# Fitting a minibinder to the strand edge of RraB

How can a small protein hold on to the edge of a β-sheet? The exposed backbone needs hydrogen-bond partners, while the acidic, aromatic and aliphatic side chains around it each need suitable neighbours. This is the problem posed by RraB, a bacterial inhibitor of ribonuclease E.

Target sequence: MDNRDIKPTNLFSGAQVLHQLKRWGSHLDEKHEITFWLYFPSQNFAHQAGQRAEAAGLHVDITESMHGQWLCLITCTHIPDEMLMDGVFKFCDELVSSFQGQFDGWESPLMTTPEEINELLSRA

Starting 67-residue binder: MARRRARERASRARIYVRKNGSIILVVRDERDGKARFILLLLTRDDSRSEREREEEFRRYMERRLAR

Predicted structure:
Amino acid sequence: MDNRDIKPTNLFSGAQVLHQLKRWGSHLDEKHEITFWLYFPSQNFAHQAGQRAEAAGLHVDITESMHGQWLCLITCTHIPDEMLMDGVFKFCDELVSSFQGQFDGWESPLMTTPEEINELLSRA
Amino acid sequence: MARRRARERASRARIYVRKNGSIILVVRDERDGKARFILLLLTRDDSRSEREREEEFRRYMERRLAR
Repeated sequence: MDNRDIKPTNLFSGAQVLHQLKRWGSHLDEKHEITFWLYFPSQNFAHQAGQRAEAAGLHVDITESMHGQWLCLITCTHIPDEMLMDGVFKFCDELVSSFQGQFDGWESPLMTTPEEINELLSRA
Repeated sequence: MARRRARERASRARIYVRKNGSIILVVRDERDGKARFILLLLTRDDSRSEREREEEFRRYMERRLAR
């Protein structure tokens, strides 16, 4: 039981999305265009993943990356919601499992002012 | 008192959280329009493939934050 002193951070959860946005001063009552970065080993796999994401109502942008990889950017535009984000994380995990991809990260704008973000950075 | 810039909320800063454990805050510097990348959590994986994906993200953000 003592091995639990070193806990991996699960940064791919709805709770973490809300925590990071709040931590850096984003106004959670505003819509955020949150983009999920998925890499696939072929255009065909990226296209199939993209078709599923579009069928689920998500915005998709597919571009070629380096070394024959294909980047699939999936955007969910919504008021940040923990259960919604958990669902999108699970969905992205299913896509990469189905099409031999890798779920690289999630990104979001910070709905804050330059003054607010500069203030947070100066206190770090 | 700090100056208020209510109309400039959003679009000036973004956060990127990677599966490898990196957390990157990107802020646009208004003086030269360049993205400023702040590594909030350091990954220990310095492999070529991880560096190349980070560079792709940096280029993407520079294009997105450019005027």

All structures here are computed, and each verdict on binding is a prediction from a modelled interface, not a measurement. Each mutant is built on, and compared with, the best design so far, called the template. Residues belong to the binder unless marked as the target's.

## The paired strand and the helix beside it

What happens with R14K in the first strand and R36D in the third?

Result: The modelled interface deteriorates. K14 still lies against target P109 but loses arginine's salt bridge to target E107, and Y16 loses its hydrogen bond to target D104. Position 36 has no steady contact either way, so lysine's shorter reach is a plausible, though unisolated, cause.

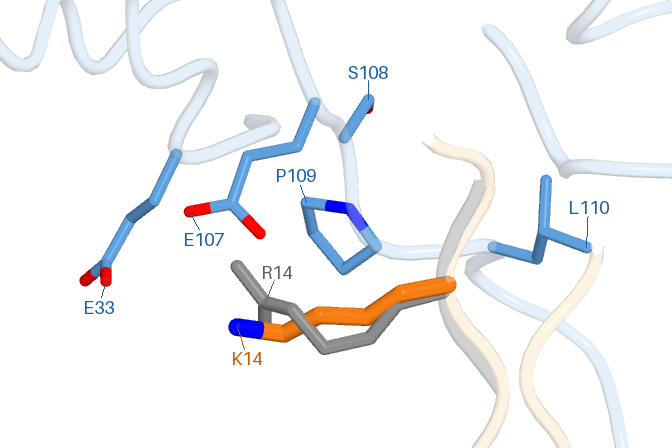
R14K beside target E107, S108 and P109, with the old side chain gray, the new one orange and target residues blue. Each close-up shows one of several predicted models, with close polar atoms joined by dashes; some don't hold up in repeat predictions, and the text doesn't count them.

How does the binder fare with R12I in a loop and R53N in the second helix?

Result: The pair is predicted to destabilize the complex. I12 adds contact with target T113, but R53's hydrogen bonds to target Q69 and Q102 and its salt bridge to target D104 disappear. Short, neutral asparagine seems unable to span this polar patch.

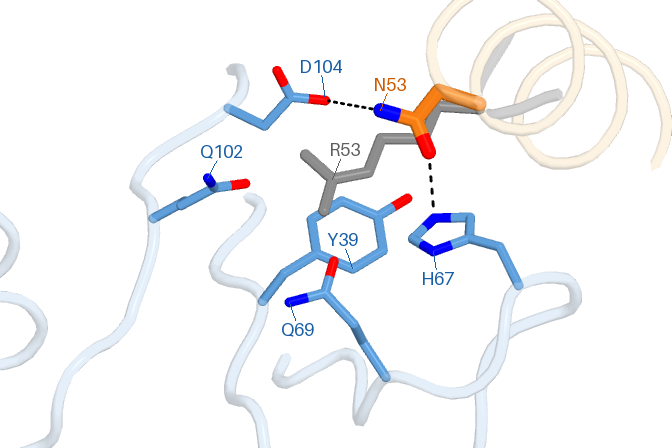
R53N near target Y39, Q69, Q102 and D104.

What about R4Y in the first helix with F57I in the second?

Result: The modelled interface improves, and this mutant becomes the template. I57 rests on target W37 as phenylalanine did, and position 4 still makes no steady contact. Y16 gains a hydrogen bond to the backbone of target G105, perhaps through a better local fit, but neither substitution can take sole credit.

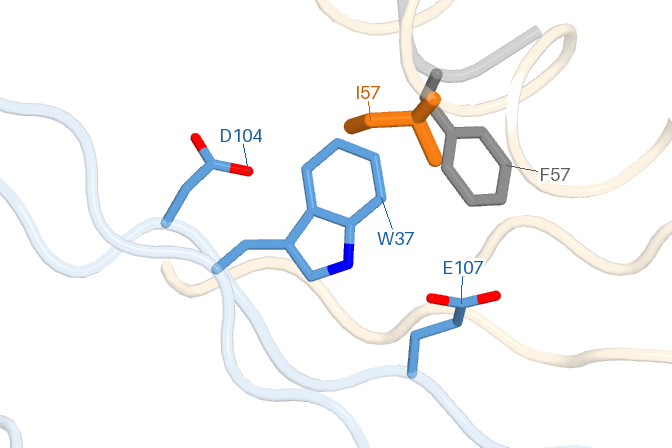
F57I with target W37, D104 and E107.

What follows from Y16R and V17I, neighbours in the first strand?

Result: The modelled interface deteriorates sharply. R16 forms a salt bridge with target D104 but gives up tyrosine's contacts with target G105. Although I17 reaches target L11 and Q20, the binder shifts, and E52 loses target M66 and H67. Local gains may come at the expense of overall alignment.

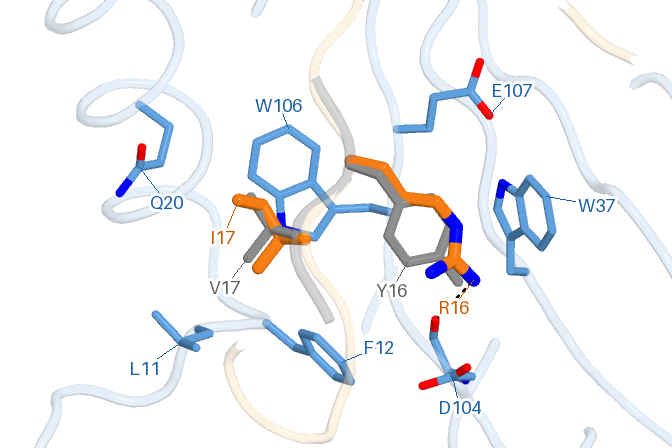
Y16R and V17I among target L11, W37, D104 and W106.

And if Y16R comes with the loop substitution S11R?

Result: This mutant is predicted to destabilize the complex. R11 gains contacts with target I117 and N118, yet position 16 again loses target G105, and K19's backbone pairing with target D104 is altered. The recurrence suggests that arginine is a poor replacement for tyrosine's flat ring.

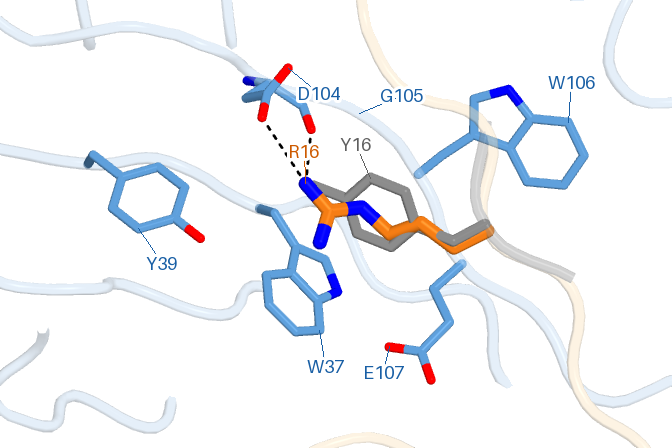
Y16R beside target W37, D104 and G105.

## The hydrophobic flank and the strand edge

What do I38L and L40V do in the third strand?

Result: The modelled interface is about as good as before, and the template stays. L38 keeps the contact with target L121, while V40 meets target W24 where leucine only grazed target A124. This flank appears to tolerate modest aliphatic exchanges.

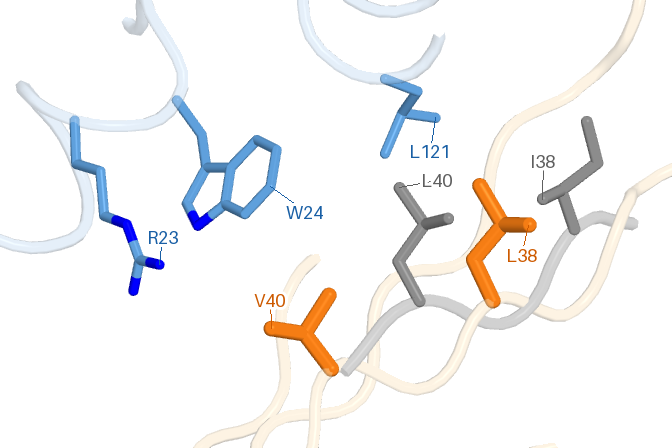
I38L and L40V near target W24 and L121, with the old binder laid onto the new pose.

How do R14Q and K19I, in and just after the first strand, turn out?

Result: They are predicted to destabilize the complex severely. In the template, R14 pairs with target E107, while K19 touches target F12 and bonds backbone to backbone with target D104. The mutant cannot be placed reliably, so its contacts are unknown, but losing two positive charges beside an acidic strand may matter.

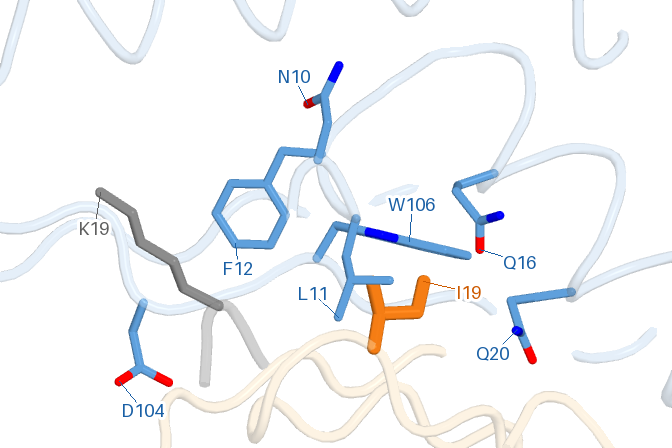
K19I laid onto the template's pose, near target F12 and D104.

What if the first strand takes R14P and the second takes L25Y?

Result: The modelled interface deteriorates greatly. Y25 keeps target W24 and adds target L121, but the salt bridge to target E107 vanishes, the binder moves, and A13 no longer nestles against target L110. Proline's constrained backbone may distort the paired strand.

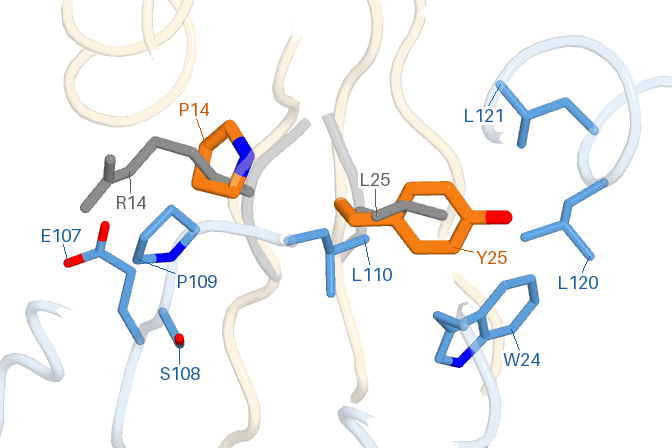
R14P and L25Y with target W24, E107, P109 and L121.

Where do V17R and R18Y in the first strand lead?

Result: A large destabilization is predicted. In the template, V17 lies against target W106 and R18 forms a salt bridge with target D104. No dependable pose emerges for the mutant, possibly because it puts a charge into a nonpolar spot while removing one from beside an acid.

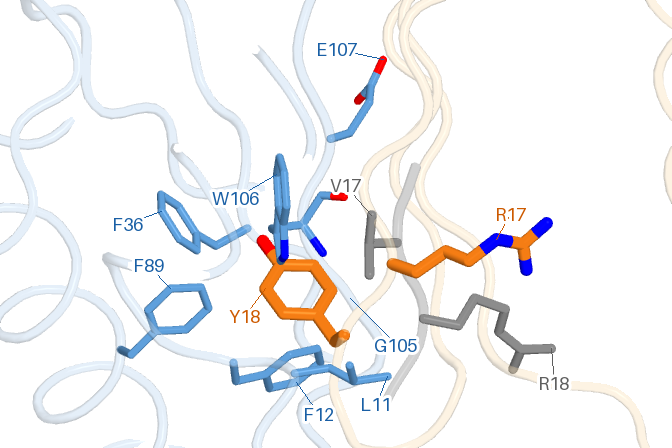
V17R and R18Y laid onto the template's pose, near target L11, F12 and W106.

What does Y16R do alongside R7G in the first helix?

Result: The modelled interface deteriorates. Glycine removes R7's salt bridge to target E30, and R16 again lacks contact with target G105. With three different partners giving setbacks, Y16R is the likely common cause.

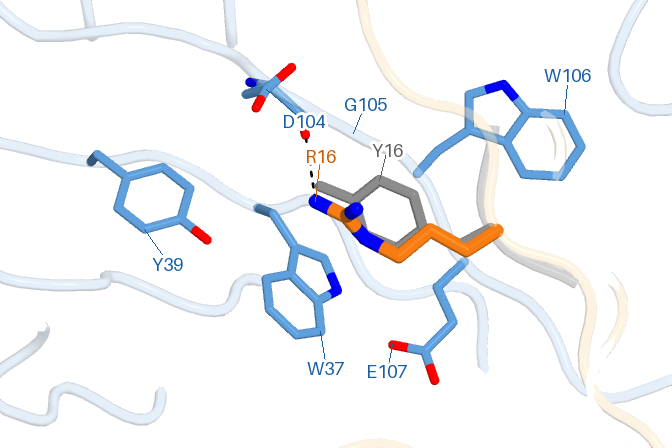
Y16R among target W37, D104, G105 and E107.

## The start of the strand and the sheet face

What is the effect of A13P in the first strand with M61R in the second helix?

Result: The combination is predicted to destabilize the complex. P13 retains the backbone hydrogen bond to target L110 and adds contact with target I117, but R61 loses methionine's contact with target E107. The pose shifts and Y16 loses its hydrogen bonds to target D104 and G105, which may outweigh the new packing.

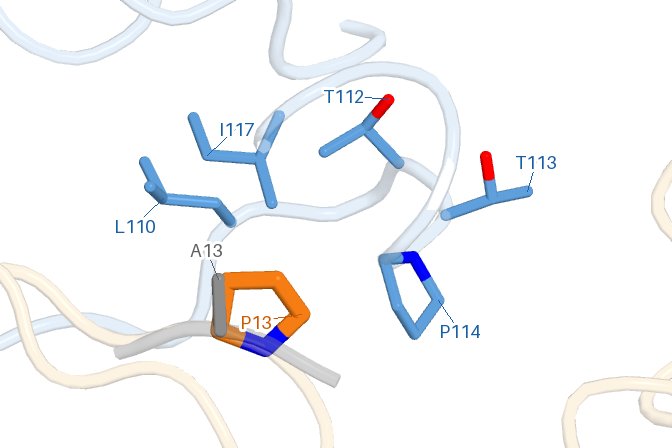
A13P beside target L110 and I117.

How does the second helix respond to R53H and I57L?

Result: The modelled interface deteriorates sharply. H53 hydrogen-bonds to target Y39 and D104 but lacks arginine's salt bridge and its link to target Q102. L57 still touches target W37. As with asparagine, lost length and charge at position 53 may be responsible, though the contacts do not fully explain so large a drop.

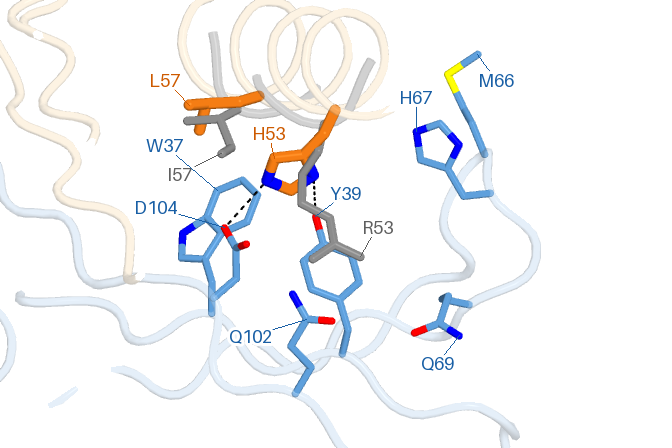
R53H and I57L with target W37, Y39, Q102 and D104.

What comes of I15L in the first strand and Y60H in the second helix?

Result: Predicted stability is essentially unchanged, so the template is kept. L15 preserves backbone pairing with target S108 and adds target Q20 and W106, while H60 covers target W37 and L73 as tyrosine did. Extra contacts need not mean a better interface.

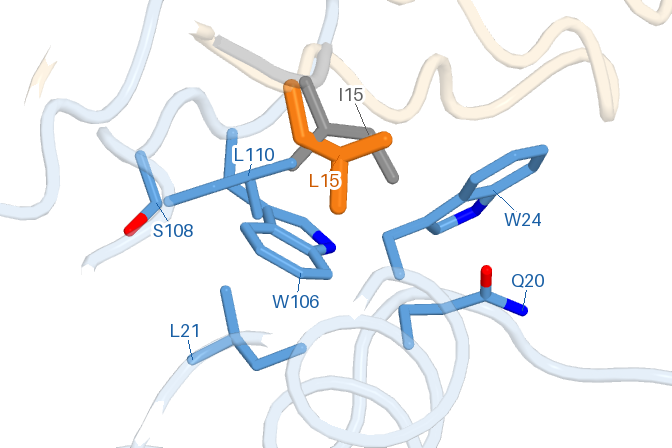
I15L among target Q20, W24, W106 and L110.

What about R7Y in the first helix with Y16N in the first strand?

Result: The modelled interface deteriorates. Y7 gives up the salt bridge to target E30 and only brushes target M111. N16 hydrogen-bonds to target E107 but loses target W37, D104 and G105, probably because a small amide cannot cover the same surface as tyrosine.

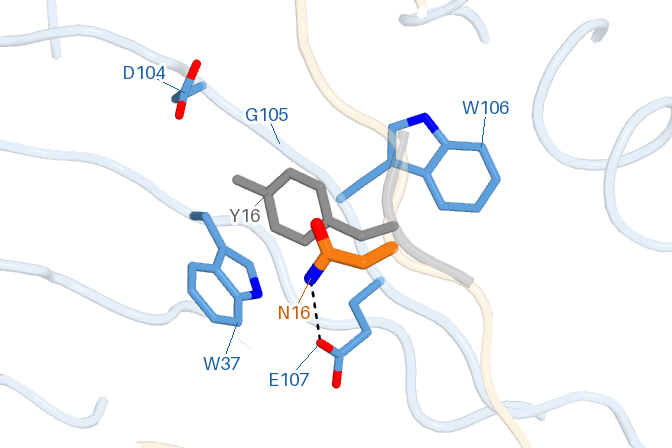
Y16N near target W37, D104 and E107.

How does A13P fare when its partner in the second helix is M61Q?

Result: This pair is also predicted to destabilize the complex. Q61 scarcely reaches target E107, and although P13 adds target I117, the binder shifts and Y16 loses its hydrogen bonds. Proline is a suspect, but both A13P mutants also remove M61, so the causes remain entangled.

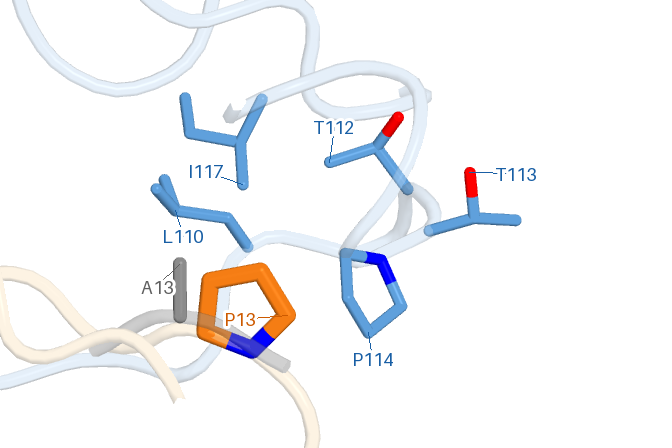
A13P with target L110, P114 and I117.

## The rim of the interface

What happens with two loop substitutions, A2R and E30P?

Result: They are predicted to stabilize the complex, and both enter the template. Neither original residue has a steady contact, nor does R2, while P30 only skims target I117, N118 and L121. The contacts offer little explanation. Proline may stiffen the loop, or a more positive binder may suit this acidic target.

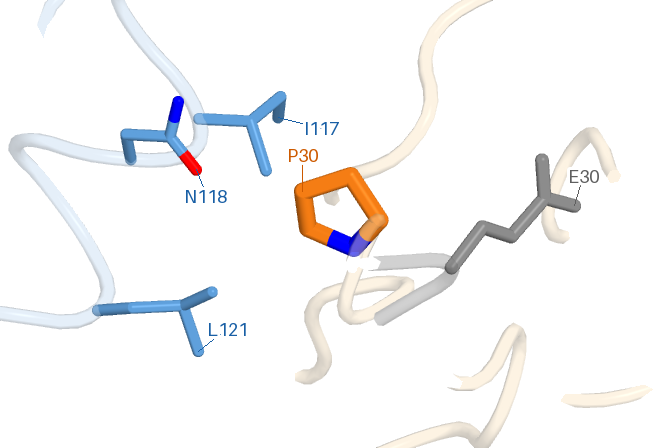
E30P near target I117, N118 and L121.

What does phenylalanine do as R14F in the first strand and Y60F in the second helix?

Result: The modelled interface deteriorates. F60 keeps target W37 and L73 and adds target L71. F14 still rests on target S108 and P109 but cannot form the salt bridge to target E107, and R64 leaves target E33 to pair with that acid. Every replacement at position 14 has accompanied a setback, which suggests a preference for arginine.

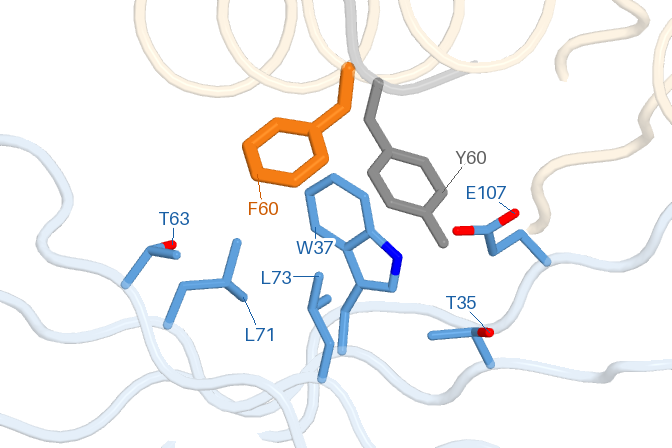
Y60F beside target W37, L71 and L73.

## The whole interface

The best design carries A2R, R4Y, E30P and F57I, and its modelled interface is far better than the starting one.

Final sequence: MRRYRARERASRARIYVRKNGSIILVVRDPRDGKARFILLLLTRDDSRSEREREEEIRRYMERRLAR

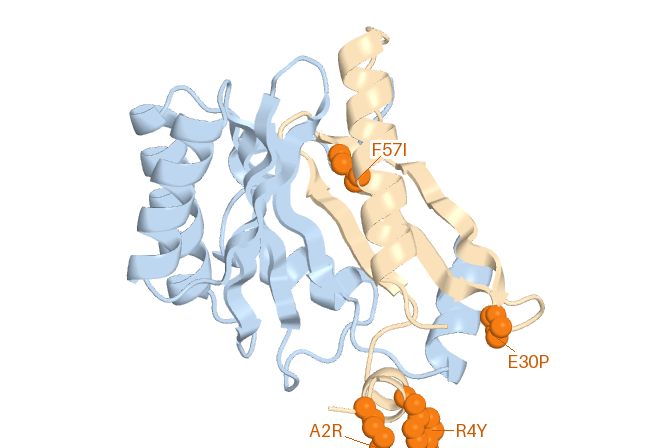
The final complex, with the target pale blue, the binder pale orange and side chains that differ from the start as orange spheres.

What does RraB want from a binder? Since substitutions came in pairs, preferences at single positions are inferences. The predictions favor a strand whose backbone, at positions 13, 15, 17 and 19, pairs with target L110, S108, W106 and D104. Along it they favor arginine at 14 for target E107, tyrosine at 16 across target W37 and G105, aliphatic side chains at 15 and 17, and retained positive charges at 18 and 19.

In the second helix, they favor arginine at 53 for target Q102 and D104, with isoleucine at 57 and a ring at 60 over target W37. Nonpolar residues suit the flank around target W24 and L121, with some freedom at 38 and 40. Away from the core, they favor keeping R2, Y4 and P30. They argue against proline in the paired strand, a charge at 17, and trading R14, Y16 or R53 for new contacts elsewhere.